The starting design is an antibody Fv set against a CheW-like domain-containing protein from Pseudomonadota.

Target: MLRELITFEVEGQVFGLDIMAIREIRAWSPTTRLPRVPSYVAGVVNLRGTVLPVIDLGARLGWRETEATPRHAIIVTQQGQRKRRRKAALLPAPE

Starting design: VH: QVQLVQSGAEVKKPGASVKVSCKASGYISTYGHIHWVRQAPGQGLEWMGEIFLLNGSTNYNEKFKSRVTMTRDTSTSTVYMELSSLRSEDTAVYYCARDLYNRGMDLWGQGTTVTVSS VL: DIQMTQSPSSLSASVGDRVTITCRASQGISHELAWYQQKPGKAPKLLIYSASSLATGVPSRFSGSGSGTDFTFTISSLQPEDIATYYCQQSFSLPLTFGQGTKLEIK

The predicted pose of the binder on its target:
């Protein structure tokens, strides 16, 4: 079975994300930083009525915190049909 | 510069189906959604559903969910909305509209008039 | 479903007037509100998104404000070409819903 991926680069490494898991791609905007959370949590975003933490994937994997720019986006994924399985990540805008 | 160009007006009988097309005249990002919004004569705007251009995922307004199908053809940059089991109250102008990055519907088709009459 | 209620349903104003239209959501929608202008026989045109952000190419006399449930759309100095029906629309939750519209006339 062939899978279509979008790719992005974090710290020189190329990653792929299955397009079938993506539900929304939003423009990055500055978010309020949460107190007392891991440094890889960049903030929160409201996605269609659900508040989700925005995960800085590079920081989560052990790299330096991402300096977000207009070329960054919030990518919303969901496993299956359940809203509780939604995740939000701060990533370079896919090409 | 980019335009959404819709198919022409349709006249249908009750019980029939209609399929309206919406084609981008140039580049349109696949990271956006195409929404379908209708407007009955003299009435306001009613959201019917959306299709995510990247993967074809759809969300339908529950009011139409049993009768509406939205699809895309990536090779022609065209989306389709099909409404079945037409009733006279489905008489309306049907619009497609692009929303990119959740920044509002900033690009609209010209509208397609669908008239359902016995 | 989130109901959007506009006020007033219609109004008449003179060129140069400050015009204000309000929109109330039946539950909180944060800042996820857009304003559209529609002229007879034409598709809607986006004016404001995210409650207060001006869409590209839209004149600065148009503005929006508010959050939560209460939102305001303002034309600072009414021009003859602003005759239209104005709609608010929430994108906070599905189904997306529009206000019933506000018809604006000159005079």
């Amino acid at each position: 079975m062939l899978r279509e991926l979008i790719t992005f680069e974090v710290e020189g490494q190329v990653f792929g994300l299955d397009i079938m898991a993506i539900r929304e791609i939003r423009a990055w905007s500055p978010t309020t930083r949460l107190p007392r959370v891991p440094s890889y949590v960049a903030g929160v975003v409201n996605l269609r009525g659900t508040v989700l933490p925005v995960i800085d994937l590079g920081a989560r994997l052990g790299w330096r915190e991402t300096e977000a720019t207009p070329r960054h986006a919030i990518i919303v994924t969901q496993q299956g049909q359940r809203k509780r399985r939604r995740k939000a990540a701060l990533l370079p805008a896919p090409e | 510069q980019v335009q959404l160009v819709q198919s022409g007006a349709e006249v249908k009988k009750p019980g029939a189906s209609v399929k309206v097309s919406c084609k981008a005249s140039g580049y349109i990002s696949t990271y956006g959604h195409i929404h379908w919004v209708r407007q009955a004569p003299g009435q306001g705007l009613e959201w019917m559903g959306e299709i995510f251009l990247l993967n074809g995922s759809t969300n339908y307004n529950e009011k139409f969910k049993s009768r509406v199908t939205m699809t895309r053809d990536t090779s022609t940059s065209t989306v389709y909305m099909e409404l079945s089991s037409l009733r006279s109250e489905d008489t309306a102008v049907y619009y497609c509209a692009r929303d990119l990055y959740n920044r509002g519907m900033d690009l609209w088709g010209q509208g397609t008039t669908v008239t359902v009459s016995s | 479903d989130i109901q959007m209620t506009q006020s007033p349903s219609s109004l008449s104003a003179s060129v140069g007037d400050r015009v204000t239209i309000t929109c109330r959501a039946s539950q909180g929608i944060s800042h996820e509100l857009a304003w559209y202008q529609q002229k007879p026989g034409k598709a809607p045109k986006l004016l404001i998104y995210s409650a207060s952000s001006l869409a590209t190419g839209v004149p600065s006399r148009f503005s929006g404000s508010g959050s939560g449930t209460d939102f305001t759309f303002t034309i600072s100095s009414l021009q003859p070409e602003d005759i239209a029906t104005y709609y608010c629309q929430q994108s906070f939750s599905l189904p997306l819903t529009f206000g019933q519209g506000t018809k604006l006339e000159i005079k």

Residues are numbered sequentially along each chain, and the antibody's are marked heavy or light. All structures and outcomes here come from computed models of the complex, not from measurements.

Heavy F52, L54 and N55 in CDR-H2 cover the target around I19 to I25. Heavy Y31 rests against target I25 and P94, and heavy Y101 lies along target I25, R26 and A27. Light F92 and L94 meet the target's N46 to G49 stretch. Salt bridges join heavy E50 to target R48 and light E32 to target R26.

## Trial 1: heavy 54

What does heavy L54→R do?

Prediction: It underperforms badly in silico. The CDR-H2 leucine nestles against target I6, I19 and I22, whereas the arginine variant has no reliable placement. A charge is probably unwelcome among these isoleucines.

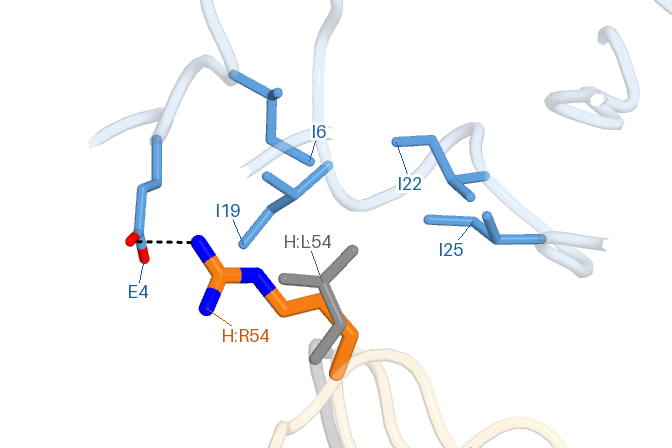
Heavy L54→R near target I6, I19 and I22, with the old side chain gray, the new one orange and target residues blue. Dashes in these pictures mark polar contacts in a single prediction; some don't hold up in repeat predictions, and the text doesn't count them.

## Trial 2: heavy 102

How does heavy N102→K fare in CDR-H3?

Prediction: About level with the parent sequence, which stays. Lysine keeps asparagine's contact with target R26 and also reaches target E24. Light-chain hydrogen bonds to target N46 and G49 disappear, perhaps offsetting the gains.

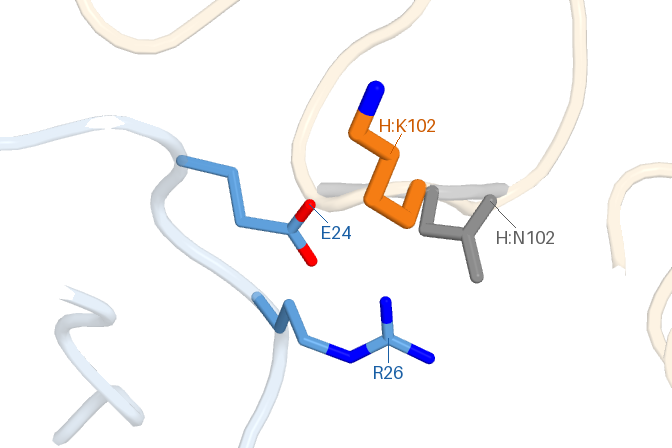
Heavy N102→K beside target E24 and R26.

## Trial 3: light 94

What comes of light L94→S in CDR-L3?

Prediction: Little changes, and the swap is not kept. Serine only grazes target R48, which leucine leans against. Light L96 and the backbone of light S91 now engage that arginine and may compensate.

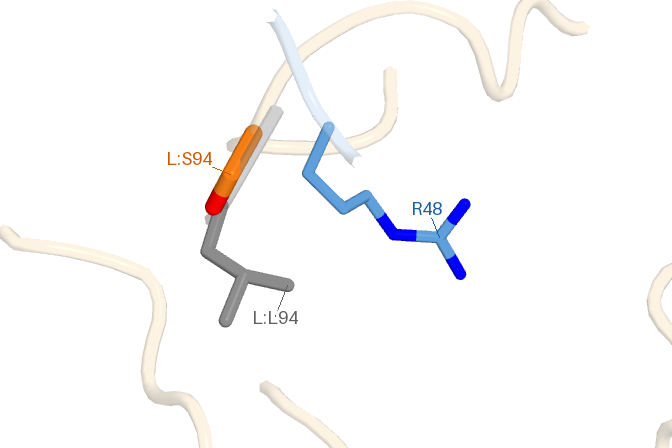
Light L94→S beside target R48.

## Trial 4: heavy 101

What happens with heavy Y101→D?

Prediction: This is a far poorer predicted binder, with no dependable pose. Tyrosine spans target I25, R26 and A27. A short acid presumably cannot replace that broad surface, even with an arginine nearby.

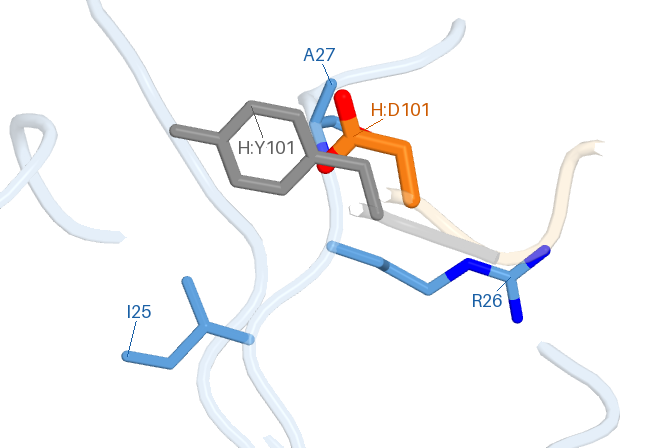
Heavy Y101→D with target I25, R26 and A27.

## Trial 5: heavy 31 and 102

How do heavy Y31→R and heavy N102→E perform together?

Prediction: They fall far behind in silico, and the complex becomes uncertain. In the parent sequence, the CDR-H1 tyrosine touches target I25 and hydrogen-bonds to the backbone of target P94, while the asparagine meets target R26. Either new charge could be responsible.

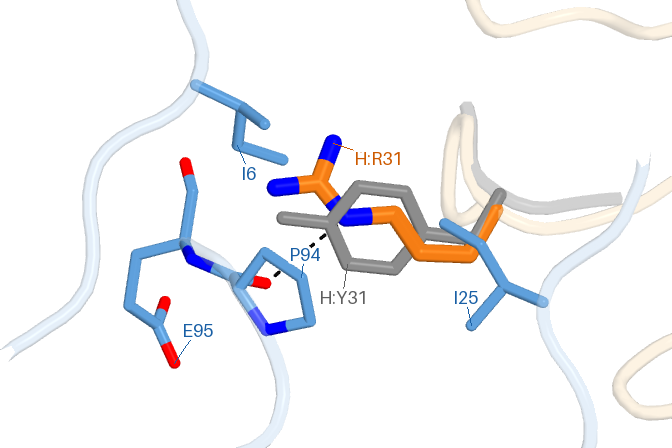
Heavy Y31→R near target I25, P94 and E95.

## Trial 6: heavy 55 and 102

What about heavy N55→D with heavy N102→I?

Prediction: Modelled binding is much poorer, with no trustworthy pose. Heavy N55 hydrogen-bonds to the backbone of target I19 and I22, and aspartate lacks its donor group. That is a plausible cause, but the isoleucine replacing the polar contact with target R26 may also matter.

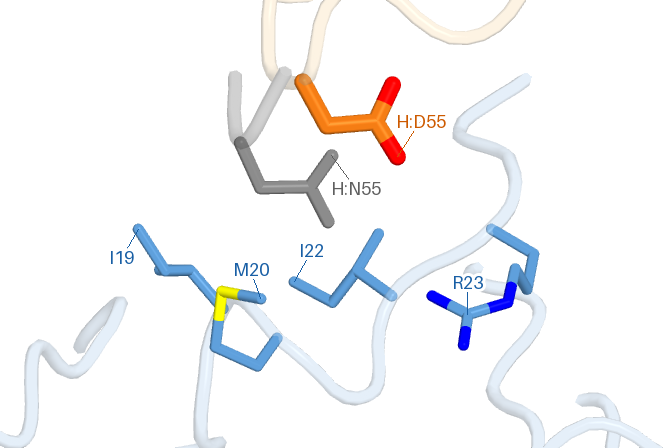
Heavy N55→D near target I19, M20 and I22.

## Trial 7: light 94

What does light L94→F bring?

Prediction: It outperforms in silico and becomes the parent sequence. Both side chains lie against target R48, but a flat ring may suit arginine's planar tip better. Backbone hydrogen bonds form from heavy Y101 to target A27 and from light S91 to target R48. The gain comes despite the loss of heavy E50's salt bridge and of hydrogen bonds to target N46 and P94.

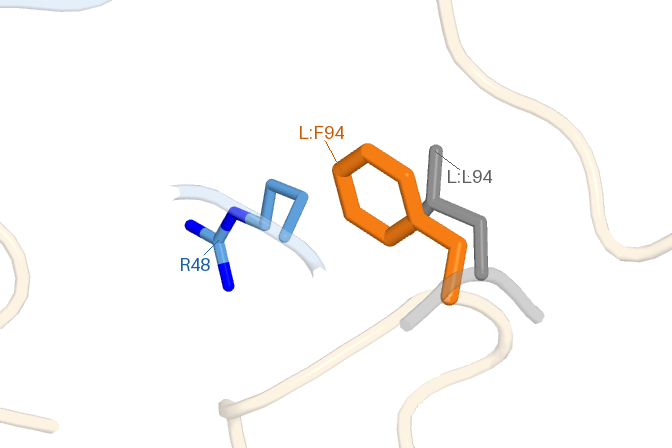
Light L94→F beside target R48.

## Trial 8: heavy 57

How does heavy S57→R fare in CDR-H2?

Prediction: It is a draw, so serine stays. Where serine merely brushes target R23, arginine presses against it and hydrogen-bonds to the backbone of target M20. Repulsion between the two arginines may cancel the benefit.

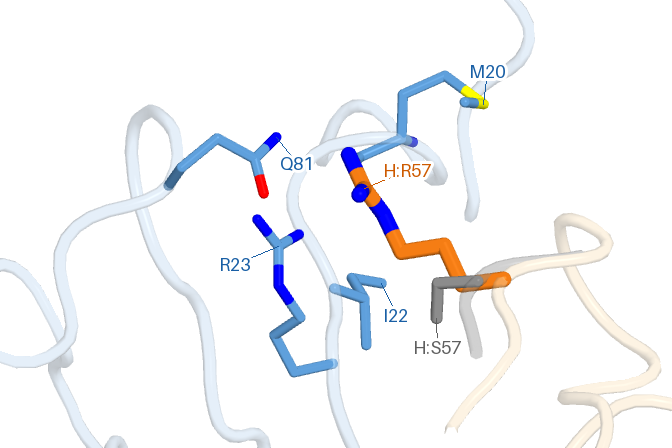
Heavy S57→R near target M20 and R23.

## Trial 9: light 92 and 93

What follows from light F92→Y and light S93→D?

Prediction: The pair matches the parent sequence in silico and is dropped. Tyrosine preserves the ring's contact with target N46 and adds a backbone hydrogen bond to it. Aspartate sits more closely against target R48 than serine, though without a salt bridge. These extra contacts bring no evident benefit.

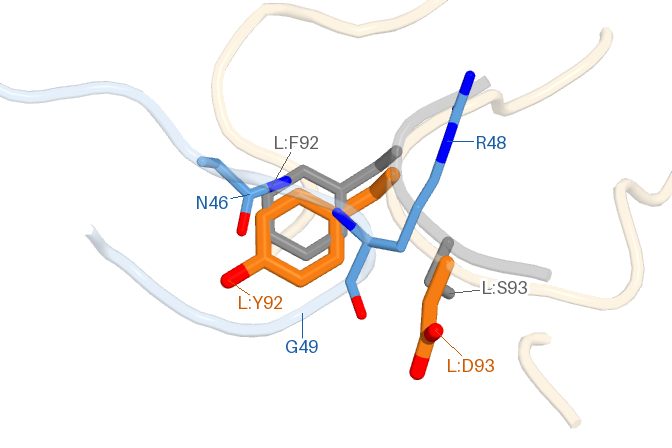
Light F92→Y and S93→D with target N46, R48 and G49.

## Trial 10: heavy 31, light 30 and 93

How do heavy Y31→S, light S30→D and light S93→N combine?

Prediction: They make a better predicted binder, and all are carried forward. Heavy S31 gives up most of tyrosine's contact with target I6, I25 and P94. Light 30 in CDR-L1, previously unengaged, hydrogen-bonds to target N46, while light N93 and F92 close in on target R48. The light-chain gains may outweigh the lost ring, but no swap is tested alone here.

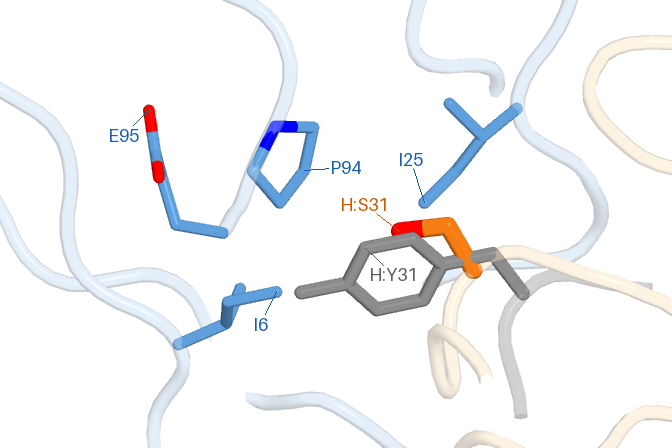
Heavy Y31→S near target I6, I25 and P94.

## Trial 11: light 93 and 94

What do light N93→H and light F94→L do?

Prediction: The design underperforms in silico. Leucine still touches target R48, but histidine scarcely does, and light F92 loses that contact. Heavy E50's salt bridge returns without rescuing the result. The looser enclosure of the arginine is a likely explanation, consistent with trial 7.

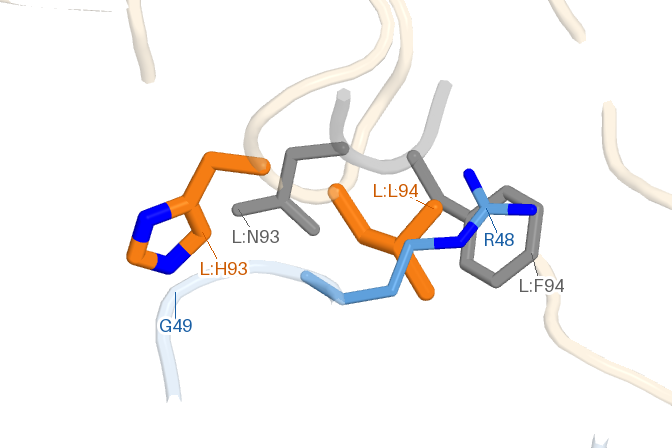
Light N93→H and F94→L near target R48 and G49.

## Trial 12: heavy 30 and 54

What is the effect of heavy T30→R with heavy L54→I?

Prediction: Computed binding improves, giving a new parent sequence. Threonine has no lasting target contact, whereas the CDR-H1 arginine forms a salt bridge with target E4 and hydrogen-bonds to the backbone of target E95. Isoleucine stays nonpolar, keeping target I19 and trading I22 for P94. Heavy S31 also gains a hydrogen bond to the backbone of target P94. The charge pairing looks helpful, though the credit cannot be divided.

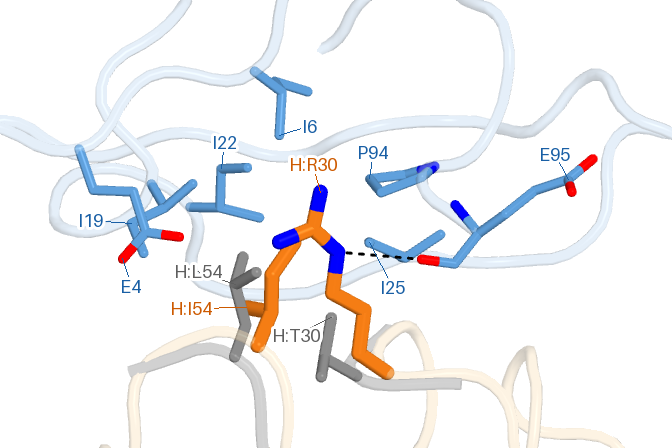
Heavy T30→R and L54→I with target E4, I19, P94 and E95.

## Trial 13: heavy 52 and 54, light 92

How does the set heavy F52→L, heavy I54→R and light F92→Y perform?

Prediction: It is a much poorer predicted binder. Leucine loses the ring's reach to target E24 and I25, arginine leaves target I19, and tyrosine loses target R48. Trial 1 makes the arginine a strong suspect, despite its hydrogen bond to the backbone of target E95.

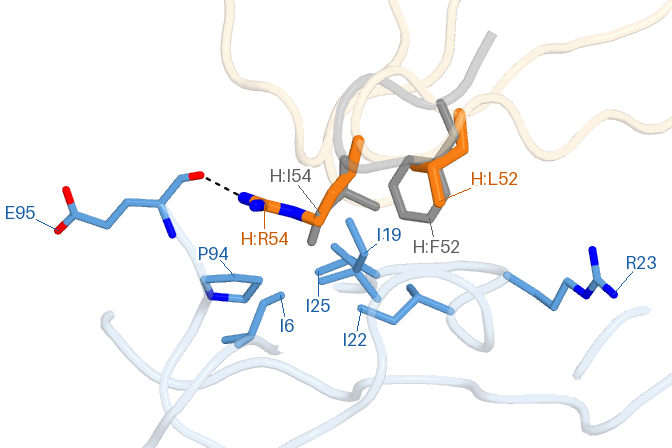
Heavy F52→L and I54→R near target I19, I22, I25 and P94.

## Trial 14: light 30

What does light D30→N change?

Prediction: It trails the parent sequence in silico. Both residues now only skim target N46, so local contacts do not explain the drop. The negative charge may matter, and across the interface several heavy-chain contacts with target P94 and E95 are lost.

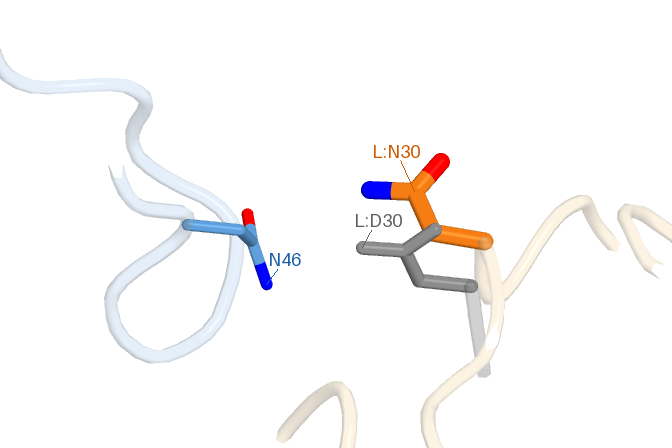
Light D30→N beside target N46.

## Trial 15: heavy 29, 57 and 103

What comes of heavy S29→T, S57→R and R103→N?

Prediction: The result is essentially unchanged, and none is kept. Threonine gains a hydrogen bond to the backbone of target P94. Heavy R57 again bonds to the backbone of target M20 while crowding target R23, and heavy N103 largely lets go of target A27. Gains and losses may balance.

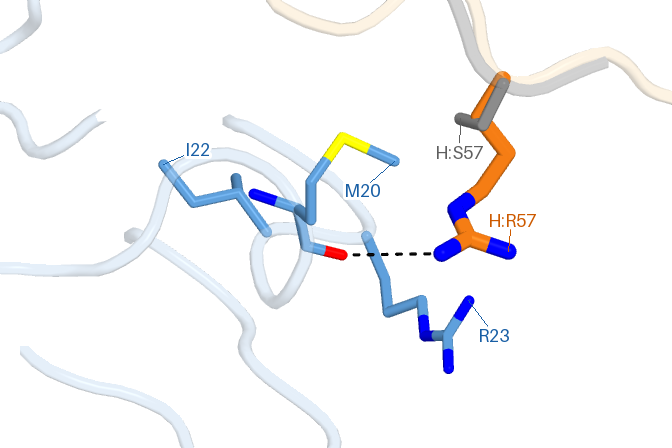
Heavy S57→R with target M20, I22 and R23.

## Trial 16: heavy 29 and light 91

How do heavy S29→T and light S91→G fare?

Prediction: They yield a poorer predicted binder. Threonine, like serine, only grazes target P94 here. Glycine gains a backbone hydrogen bond to target R48, but heavy R30 and S31 lose their close fit against target E95 and I25. Glycine might loosen CDR-L3, though its effect is not isolated.

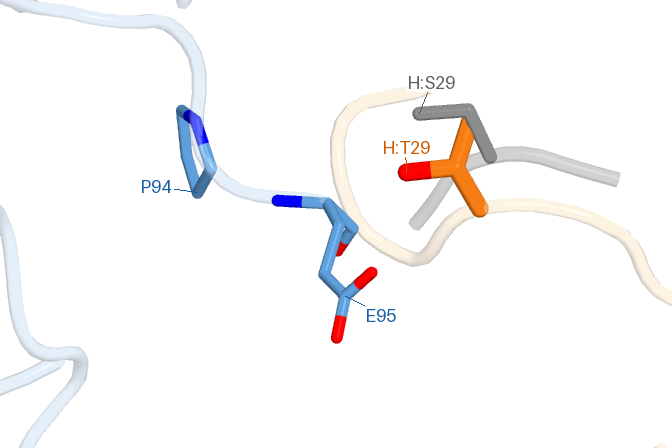
Heavy S29→T near target P94 and E95.

## Trial 17: heavy 31, 55 and 101

What happens with heavy S31→R, N55→Y and Y101→N?

Prediction: They underperform by a wide margin in silico, and the antibody shifts position. Arginine loses serine's hydrogen bond to target P94. Heavy Y55 spreads over nonpolar target residues but forfeits the backbone bonds to I19 and I22. Heavy N101 retains little of the ring's contact along target I25 to A27. Any of these losses could contribute.

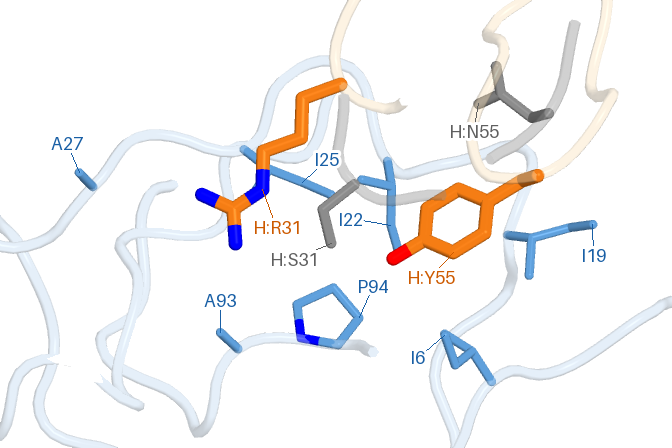
Heavy S31→R and N55→Y near target I19, I22, I25 and P94.

## What the target wants

The best design is the one from trial 12, carrying heavy T30→R, Y31→S and L54→I with light S30→D, S93→N and L94→F. It is a far better predicted binder than the start, with moderate confidence in its modelled interface.

Final design: VH: QVQLVQSGAEVKKPGASVKVSCKASGYISRSGHIHWVRQAPGQGLEWMGEIFLINGSTNYNEKFKSRVTMTRDTSTSTVYMELSSLRSEDTAVYYCARDLYNRGMDLWGQGTTVTVSS VL: DIQMTQSPSSLSASVGDRVTITCRASQGIDHELAWYQQKPGKAPKLLIYSASSLATGVPSRFSGSGSGTDFTFTISSLQPEDIATYYCQQSFNFPLTFGQGTKLEIK

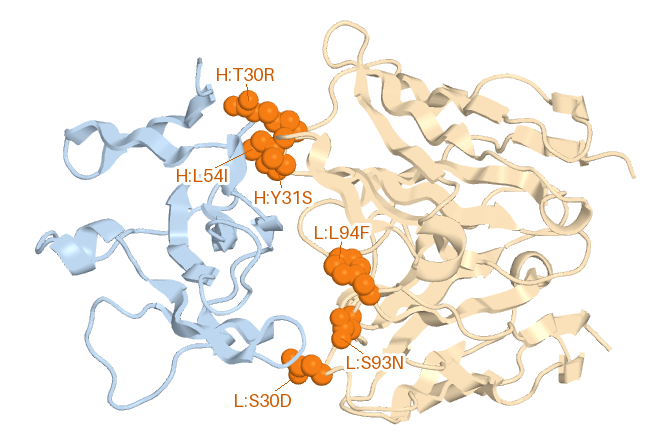
The whole final complex, with the target pale blue, the binder pale orange and side chains that differ from the start as orange spheres.

The predictions favor a nonpolar side chain at heavy 54, beside target I19, and tyrosine at heavy 101, along target I25 to A27. Heavy F52 over target I22 to I25 and heavy N55 against the target backbone also look worth keeping, although both are changed only in combinations. The best design pairs heavy R30 with target E4 and places a small serine at heavy 31, beside target P94.

On the light chain, the models favor phenylalanine at 94, joining F92 and N93 around target R48, and aspartate over asparagine at 30. Light E32 pairs with target R26 in both the starting and final designs, while heavy E50's salt bridge appears dispensable.

The clearest swaps to avoid, by these predictions, are arginine at heavy 54 and aspartate at heavy 101. Arginine at heavy 31 is also suspect, and arginine at heavy 57, next to target R23, adds contacts without a predicted gain.